# Nanobody mutations against a DUF1499 domain-containing protein

The target is a DUF1499 domain-containing protein from Bacillales.

Target sequence: MSNQSLGVQNGKLAPCPSSPNCVSTQSEDSSKKMEPLPFKGDITDTKQKLKTILESYPRTKIQNEDGNYIHSTFKTKFLRFTDDVEFYFDEEEKVIHFRSASRVGYSDLGKNRSRMEEIQKLYYK

Starting nanobody, numbered sequentially along the chain: QLQLVESGGGLVQAGGSMRLSCAASRNDDYIFDGWHRQAPGKQRELVAKIMIDYTDYADSVKGRFTISRDNTKNTVYLQMNSLKVEDTAVYYCAARDLLTGKYYWGQGTQVTVSS

Here is the predicted structure of the unmutated complex.
């Protein structure tokens, strides 16, 4: 898939590509699947907690935000590689779906999964 | 509300070592930011930043300072080795409330490095 768009369509984030540089709560591929995060109170409180976590990482920027979606980027200090981390706040299910994917390269050496696991630990703290 | 208590500062000879501590008053819904310092007549600057699996340092302290964390004590430490006169400053611990995003600062601890 080339030129894959970011964002939410019909309650779904973009699918992960076949390359091993993406994880998603909505992937049907078990090697890419992760568990969604539960809401912490209403959507406003939930979004604020997640935004504070994201802002605590170095070289992280919230690029786009609306009522049920956040797009952030993570960059390396010297190599300037960029990973896109997206969050969809599903009010019906009361969970945060997410997708974390590298923009370039084939393998991320587990970086996207490791990052999301770290965020999950902070979120549950 | 979150309170941060720094300790461990004092007078030390150049080339010496010192460890600073910062204890938080609660164990959830905050994240440590790290250590900052302010020398006389200078602006406050970041010294060392900490997250669960990430640390970063100001260039002036790399290789000499190490930030670490003890989750059982809700405490972060700054180990300062090979101290220089220019490290003389008030050192502040900082953290953020995860629910509100507000920064909290300790009152600071003085480090004085004599030649």
């Amino acid at each position: 898939m080339s030129n894959q768009s970011l964002g939410v369509q019909n309650g779904k984030l973009a699918p992960c590509p076949s390359s091993p540089n993406c994880v998603s709560t909505q992937s049907e591929d078990s090697s890419k699947k992760m568990e969604p995060l539960p809401f912490k109170g209403d959507i406003t409180d939930t979004k604020q907690k997640l935004k504070t976590i994201l802002e605590s990482y170095p070289r992280t920027k919230i690029q786009n935000e609306d009522g049920n979606y956040i797009h952030s980027t993570f960059k390396t200090k010297f190599l300037r590689f960029t990973d896109d981390v997206e969050f969809y706040f599903d009010e019906e299910e009361k969970v945060i779906h997410f997708r974390s994917a590298s923009r370039v390269g084939y393998s991320d050496l587990g970086k996207n999964r490791s990052r999301m696991e770290e965020i999950q630990k902070l979120y549950y703290k | 509300q979150l309170q941060l208590v720094e300790s461990g500062g004092g007078l030390v000879q150049a080339g010496g070592s010192m460890r600073l501590s910062c204890a938080a008053s609660r164990n959830d819904d905050y994240i440590f930011d790290g250590w900052h310092r302010q020398a006389p007549g200078k602006q406050r600057e970041l010294v060392a930043k900490i997250m669960i699996d990430y640390t970063d340092y100001a260039d002036s302290v790399k290789g000499r300072f190490t930030i670490s964390r003890d989750n059982t004590k809700n405490t972060v430490y700054l180990q300062m080795n090979s101290l220089k006169v220019e490290d003389t400053a008030v050192y502040y611990c900082a953290a953020r409330d995860l629910l509100t995003g507000k920064y909290y600062w300790g009152q600071g601890t003085q480090v004085t490095v004599s030649s």

All structures and changes in binding here are computed predictions, not measurements.

## Phenylalanine in place of Ile31, glutamate in place of Tyr54

What happens when the binder's CDR1 loop gains a ring and CDR2 trades one for an acid?

Prediction: The candidate scores below the starting nanobody, which remains the working design. Binder Ile31 rests against target Leu122, and binder Tyr54 against target Pro58. The mutant cannot be placed reliably on the target, so its contacts are unknown, and neither mutation can be singled out.

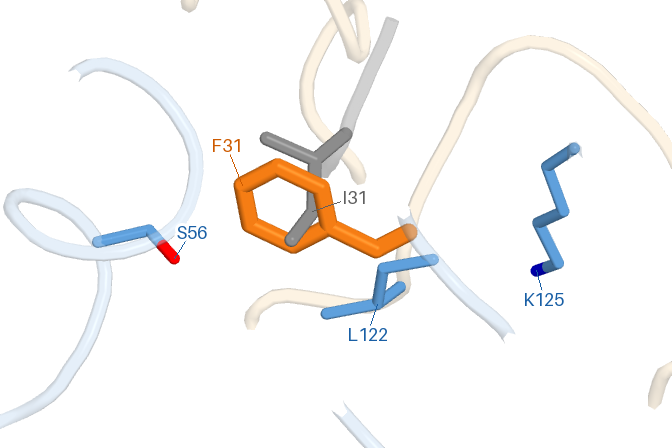
Phenylalanine in place of binder Ile31 near target Ser56, Leu122 and Lys125, with the old side chain gray, the new one orange and target residues blue. Each close-up shows one of several predicted models, with close polar atoms joined by dashes; some don't hold up in repeat predictions, and the text doesn't count them.

## Threonine in place of Arg96

How does a short polar residue fare at this CDR3 position?

Prediction: It scores below the working design and is dropped. Binder Arg96 lies against target Thr52 and forms a salt bridge with Glu55 on the same helix. The mutant's pose is uncertain, but threonine probably lacks both the reach and the charge for that job.

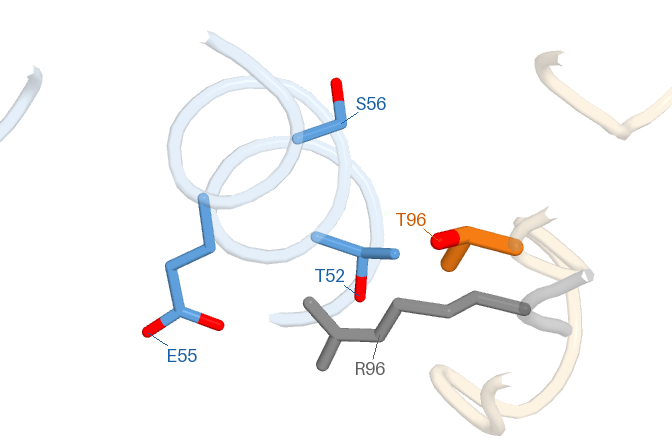
Threonine in place of binder Arg96, with target Thr52, Glu55 and Ser56.

## Proline in place of Tyr54, aspartate in place of Leu98

What follows from a constrained backbone in CDR2 and an acid in CDR3?

Prediction: The pair scores below the working design and is set aside. Binder Tyr54 meets target Pro58, while binder Leu98 touches target Lys49 and Thr52, with a backbone hydrogen bond to the latter. No dependable pose emerges. Proline may distort its loop, or aspartate may be a poor substitute for leucine's nonpolar surface.

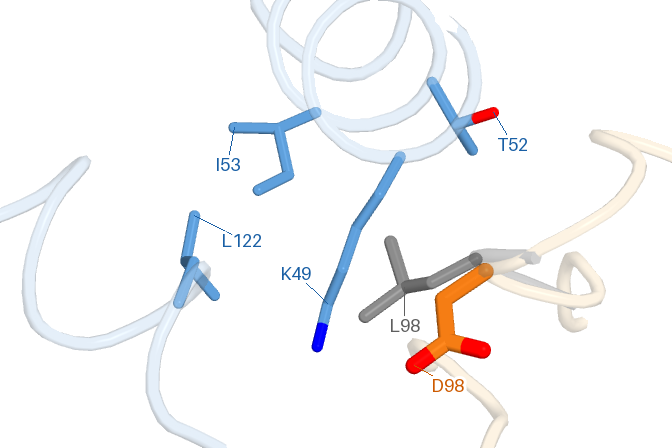
Aspartate in place of binder Leu98, overlaid on the earlier pose, with target Lys49, Thr52, Ile53 and Leu122.

## Glutamine in place of Arg96, serine in place of Thr100

How does CDR3 respond to losing a charge and a methyl group?

Prediction: The working design stays, as this candidate scores below it. Binder Thr100 only grazes target Gln48, whereas binder Arg96 pairs with target Glu55. Neutral glutamine cannot form that salt bridge, a plausible cause, though the mutations come together and their contacts are unresolved.

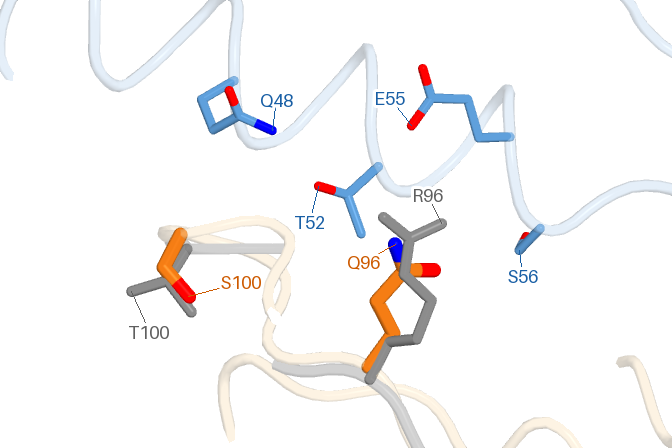
Glutamine in place of binder Arg96 and serine in place of Thr100, with target Gln48, Thr52, Glu55 and Ser56.

## Histidine in place of Asp53, asparagine in place of Asp97

What if CDR2 and CDR3 each give up an acid?

Prediction: The result scores below the working design and is not kept. Binder Asp53 has a backbone hydrogen bond to target Glu118, despite their like charges, and binder Asp97 brushes target Thr52. Removing a repulsion might be expected to help, so these contacts do not explain the drop, and the new pose is too uncertain to read.

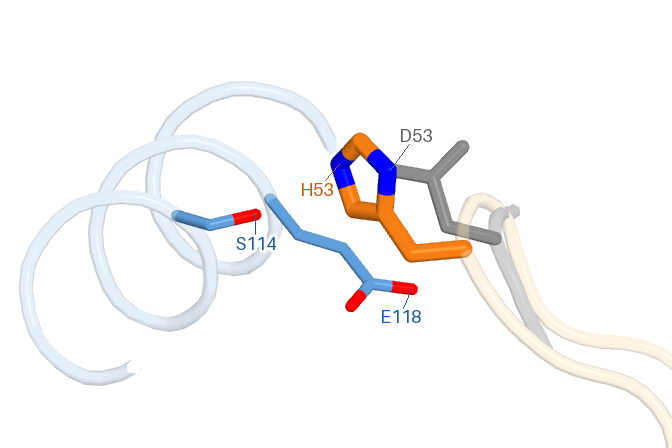
Histidine in place of binder Asp53, with target Ser114 and Glu118.

## Leucine in place of Arg96

What does a nonpolar side chain do at this CDR3 site?

Prediction: Leucine scores below arginine, which stays. The candidate has no trustworthy pose. Leucine could in principle cover target Thr52 as arginine does, but it cannot pair with target Glu55, suggesting that nonpolar bulk alone is insufficient here.

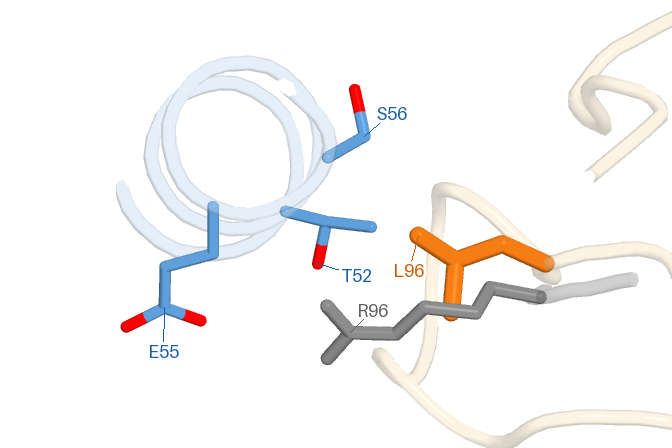
Leucine in place of binder Arg96, with target Thr52, Glu55 and Ser56.

## Lysine in place of Arg96, isoleucine in place of Gly101

How does CDR3 fare with a different positive residue and added bulk?

Prediction: This candidate scores below the working design and is discarded. Its contacts cannot be established. Lysine keeps the charge but lacks the broad guanidinium group that arginine offers target Glu55. Binder Gly101 just reaches target Gln48 and Thr52, where isoleucine could crowd the helix or restrict the loop. Either mutation may be responsible.

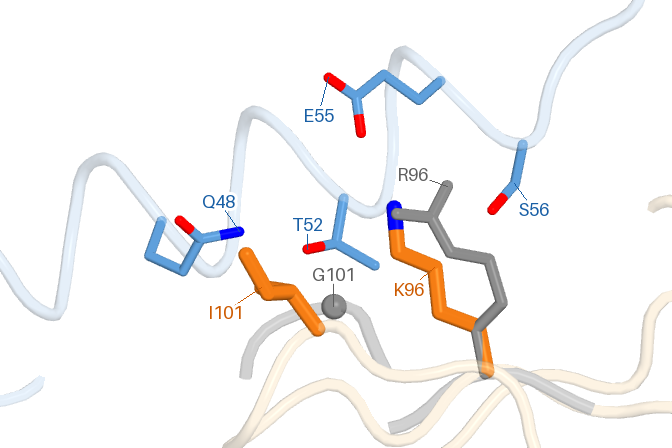
Lysine in place of binder Arg96 and isoleucine in place of Gly101, overlaid on the earlier pose, with target Gln48, Thr52, Glu55 and Ser56.

## Aspartate in place of Tyr54

What happens when a short acid replaces this CDR2 ring?

Prediction: The candidate scores far above the working design and takes its place. Like tyrosine, binder Asp54 sits against target Pro58, but it adds a salt bridge to Arg59 in the same target loop. That arginine also gains a backbone hydrogen bond from binder Thr55 and a salt bridge with binder Asp56.

Elsewhere, binder Asp29 loses its salt bridge to target Lys49, and binder Ile52 leaves target Lys121 and Leu122. The new polar network around the arginine appears to outweigh these losses. The earlier glutamate at position 54 had the same charge, but it is longer and came with another mutation.

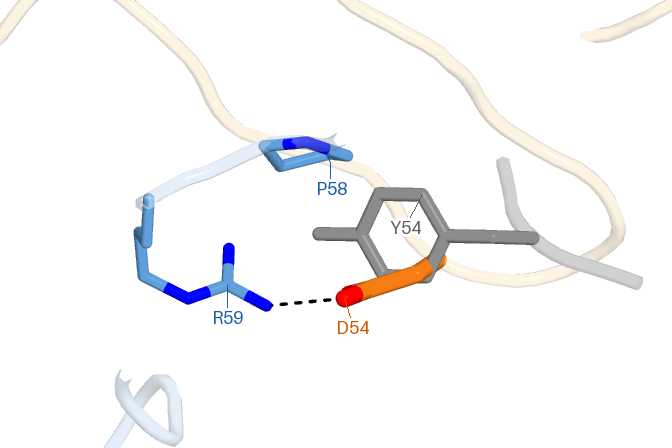
Aspartate in place of binder Tyr54, with target Pro58 and Arg59.

## Valine in place of Lys49

How does a short, branched residue fare at the start of CDR2?

Prediction: It scores far below the new working design, so lysine stays. Binder Lys49 leans on target Pro58, and with valine no reliable arrangement is found. Because this mutation comes alone, lysine itself seems important, perhaps for its reach or its charged tip.

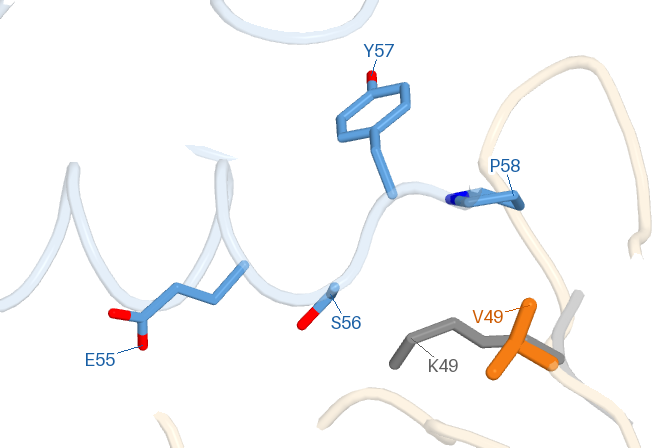
Valine in place of binder Lys49, overlaid on the earlier pose, with target Glu55, Ser56, Tyr57 and Pro58.

## Glutamate in place of Lys49, proline in place of Asp54

What comes of reversing one CDR2 charge and removing another?

Prediction: Together these score far below the working design, and neither is kept. Both original binder residues touch target Pro58, and Asp54 also pairs with target Arg59. The new contacts are unknown, but proline cannot make that salt bridge, and replacing lysine has already been costly. Both mutations could contribute.

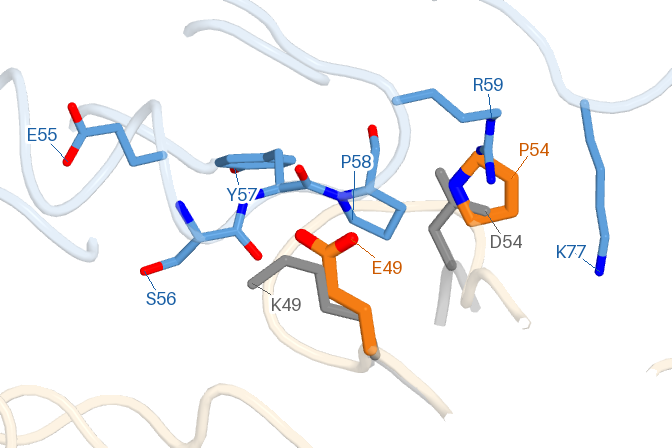
Glutamate in place of binder Lys49 and proline in place of Asp54, overlaid on the earlier pose, with target Glu55, Pro58, Arg59 and Lys77.

## Tryptophan in place of Tyr30

What does a larger aromatic ring do in CDR1?

Prediction: The candidate scores about level with the working design, which is retained. Binder Tyr30 only skims target Lys125, whereas tryptophan makes a backbone hydrogen bond to it. Binder Lys49 also picks up contact with target Tyr57. Extra contacts in a model need not strengthen predicted binding.

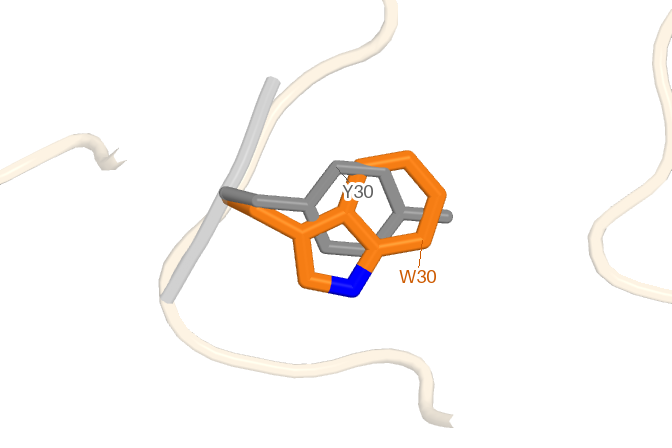
Tryptophan in place of binder Tyr30, with no target residue close enough to draw.

## Histidine in place of Tyr30, methionine in place of Gly101

How do a smaller CDR1 ring and a long CDR3 side chain combine?

Prediction: They score far below the working design and are dropped. Binder Tyr30 has only glancing contact with target Lys125, as does binder Gly101 with target Gln48 and Thr52. Such light contacts do not explain the fall, and the mutant's placement is doubtful. Glycine's small size or flexibility may matter, but its effect is not isolated.

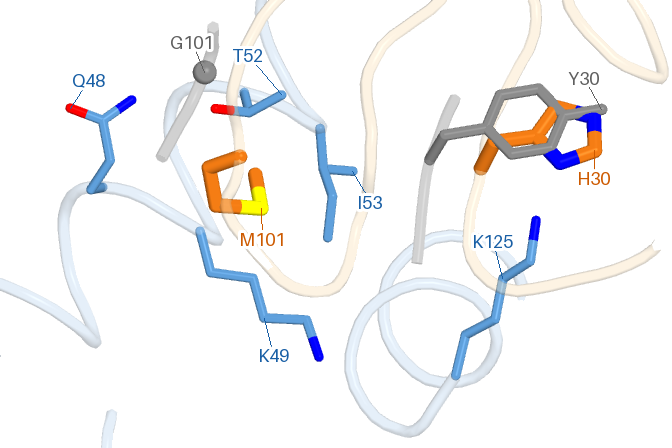
Histidine in place of binder Tyr30 and methionine in place of Gly101, overlaid on the earlier pose, with target Gln48, Thr52 and Lys125.

## Glutamine in place of Asp56, threonine in place of Gly101

What if neutral polar residues enter CDR2 and CDR3 together?

Prediction: Scoring far below the working design, this candidate goes no further. Binder Asp56 touches target Pro58 and Arg59 and forms a salt bridge with the latter, while binder Gly101 lies at the edge of target Gln48 and Thr52. No clear pose results, and this pair cannot separate the lost charge from the lost glycine.

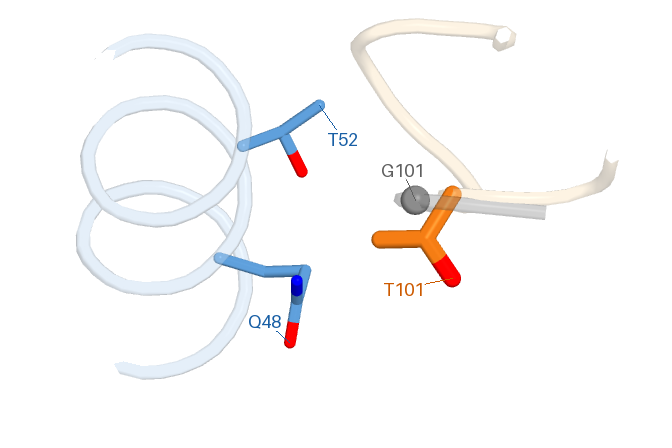
Threonine in place of binder Gly101, with target Gln48 and Thr52.

## Valine in place of Met51

How does a shorter nonpolar residue fare in the middle of CDR2?

Prediction: Valine scores roughly even with methionine, which stays. Binder Met51 contacts target Ser56, Tyr57 and Leu122. Valine keeps the serine and tyrosine but exchanges the leucine for target Pro58, so one nonpolar contact may compensate for another.

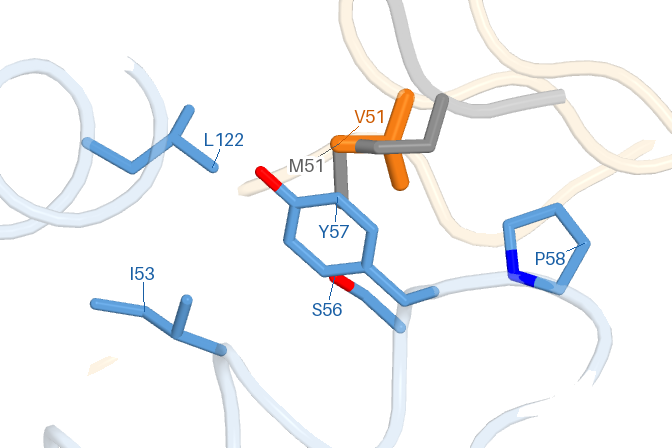
Valine in place of binder Met51, with target Ile53, Ser56, Tyr57, Pro58 and Leu122.

## Aspartate in place of Tyr57, isoleucine in place of Leu98

What follows from another acid in the binder's CDR2 and different branching in CDR3?

Prediction: The pair scores above the working design, and both mutations are carried forward. Binder position 57 has no consistent target contact before or after. Binder Leu98 by now rests on target Ile53 and Lys125, while isoleucine meets target Lys49 and Ile53.

Binder Ile31 also moves from target Leu122 to Ile53, and binder Lys49 gains target Tyr57. A closer fit along the target helix may explain the gain, although an indirect effect of the new aspartate cannot be excluded.

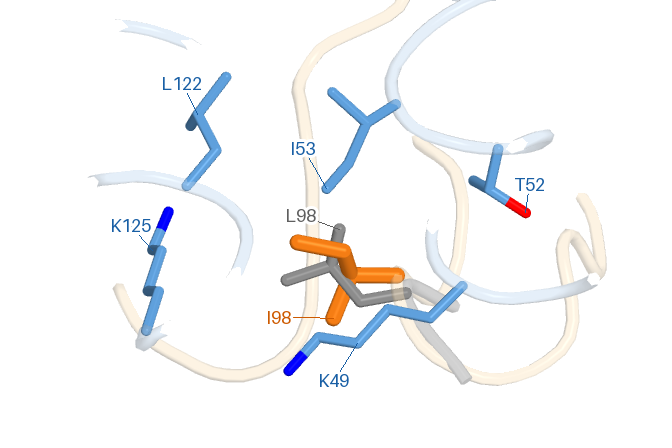
Isoleucine in place of binder Leu98, with target Lys49, Thr52, Ile53, Leu122 and Lys125.

## Phenylalanine in place of Ile52, serine in place of Leu99

What happens when CDR2 gains a ring and CDR3 sheds bulk?

Prediction: This candidate scores above the working design and succeeds it. Binder Ile52 touches target Glu118, whereas phenylalanine spans target Glu118, Lys121 and Leu122. Its ring plausibly suits a helical surface formed by leucine and the carbon stems of charged side chains.

Binder Leu99 lies against target Lys49, while serine only brushes that residue and target Gln48. Binder Lys49 also loses target Tyr57. The contacts point toward phenylalanine, but neither mutation is tested alone.

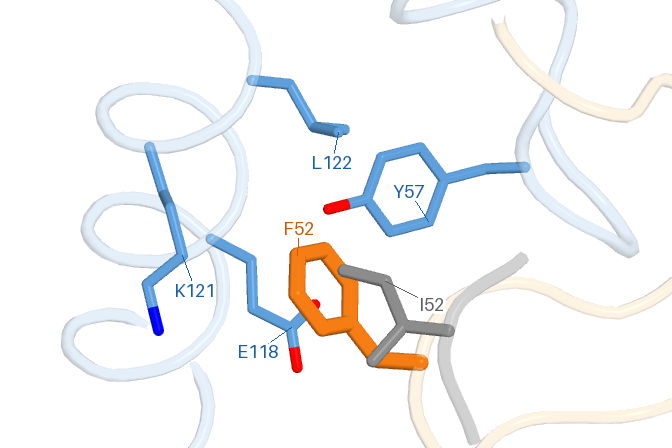
Phenylalanine in place of binder Ile52, with target Tyr57, Glu118, Lys121 and Leu122.

## Valine in place of Ile31, leucine in place of Met51

How do conservative nonpolar swaps in CDR1 and CDR2 fare?

Prediction: They score on a par with the working design and are not adopted. Binder Ile31 touches target Ile53 and Ser56, and valine keeps only the serine. Leucine preserves methionine's contacts with target Ser56, Tyr57 and Leu122, while binder Lys49 regains target Tyr57. This patch seems to tolerate modest changes in shape.

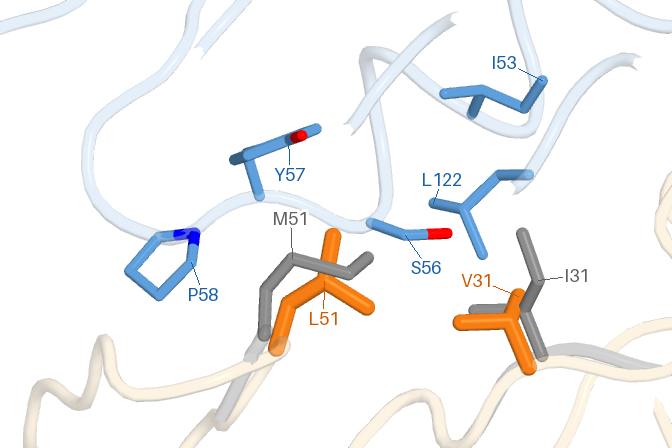
Valine in place of binder Ile31 and leucine in place of Met51, with target Ile53, Ser56, Tyr57, Pro58 and Leu122.

## Tyrosine in place of Asp56

What if an aromatic ring replaces this CDR2 acid?

Prediction: The two designs score about the same, and aspartate stays. Binder Asp56 touches and forms a salt bridge with target Arg59, whereas tyrosine settles on target Pro58. Binder Thr55 also loses a backbone hydrogen bond to target Lys77.

This salt bridge therefore looks replaceable, perhaps because ring packing compensates. That casts some suspicion on the loss of binder Gly101 in the earlier candidate with glutamine here.

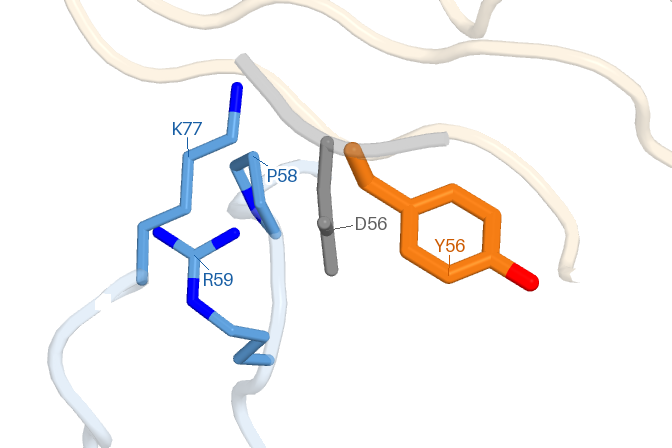
Tyrosine in place of binder Asp56, with target Pro58, Arg59 and Lys77.

## Methionine in place of Ile31, phenylalanine in place of Lys49

How do a flexible CDR1 side chain and a CDR2 ring combine?

Prediction: The candidate scores far below the working design, which stands. Binder Ile31 meets target Ile53 and Ser56. Binder Lys49 lies along target Pro58 and donates a hydrogen bond to the backbone of target Glu55, which phenylalanine's side chain cannot do. Losing lysine fits the earlier declines at this position, though the pose is unresolved and methionine may contribute.

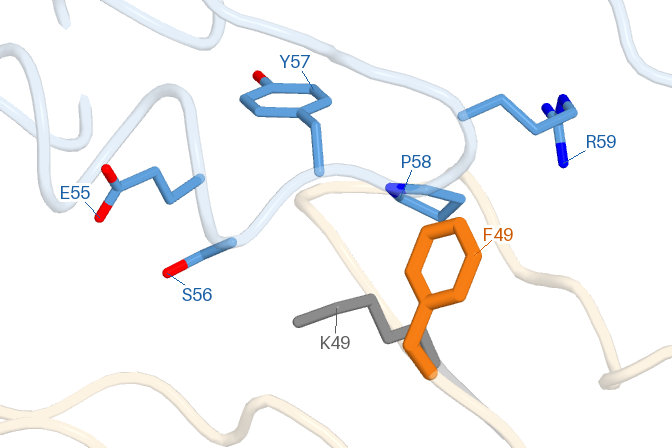
Phenylalanine in place of binder Lys49, overlaid on the earlier pose, with target Glu55, Ser56, Tyr57, Pro58 and Arg59.

## The resulting design and what the predictions favor

The best design carries phenylalanine in place of Ile52, aspartate in place of both Tyr54 and Tyr57, isoleucine in place of Leu98 and serine in place of Leu99. It scores far above the starting nanobody, and its interface is modelled with confidence.

Final sequence: QLQLVESGGGLVQAGGSMRLSCAASRNDDYIFDGWHRQAPGKQRELVAKIMFDDTDDADSVKGRFTISRDNTKNTVYLQMNSLKVEDTAVYYCAARDISTGKYYWGQGTQVTVSS

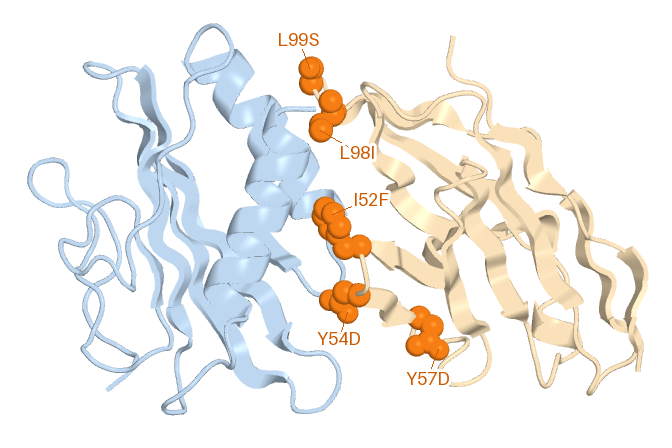
The final complex, with the target pale blue, the binder pale orange and side chains that differ from the start as orange spheres.

Above all, the predictions favor a short acid at binder position 54, facing target Arg59. Binder Thr55 supports it with hydrogen bonds to target Arg59 and Lys77, while binder position 56 accepts aspartate or tyrosine. They also favor keeping two long, positive binder residues: Lys49, which reaches the backbone of target Glu55, and Arg96, which pairs with its side chain.

Nonpolar binder residues cover the target's helices: Ile31 and Ile98 at target Ile53, and Met51 and Phe52 at target Leu122. Positions 31 and 51 tolerate conservative swaps, while the support for Phe52 and Ile98 comes from paired mutations. Binder Asn27 and Tyr30 add backbone hydrogen bonds to target Lys125.

The predictions argue against replacing binder Lys49 or Arg96. More tentatively, since these mutations never appear alone, they disfavor proline at binder position 54 and larger residues in place of Gly101.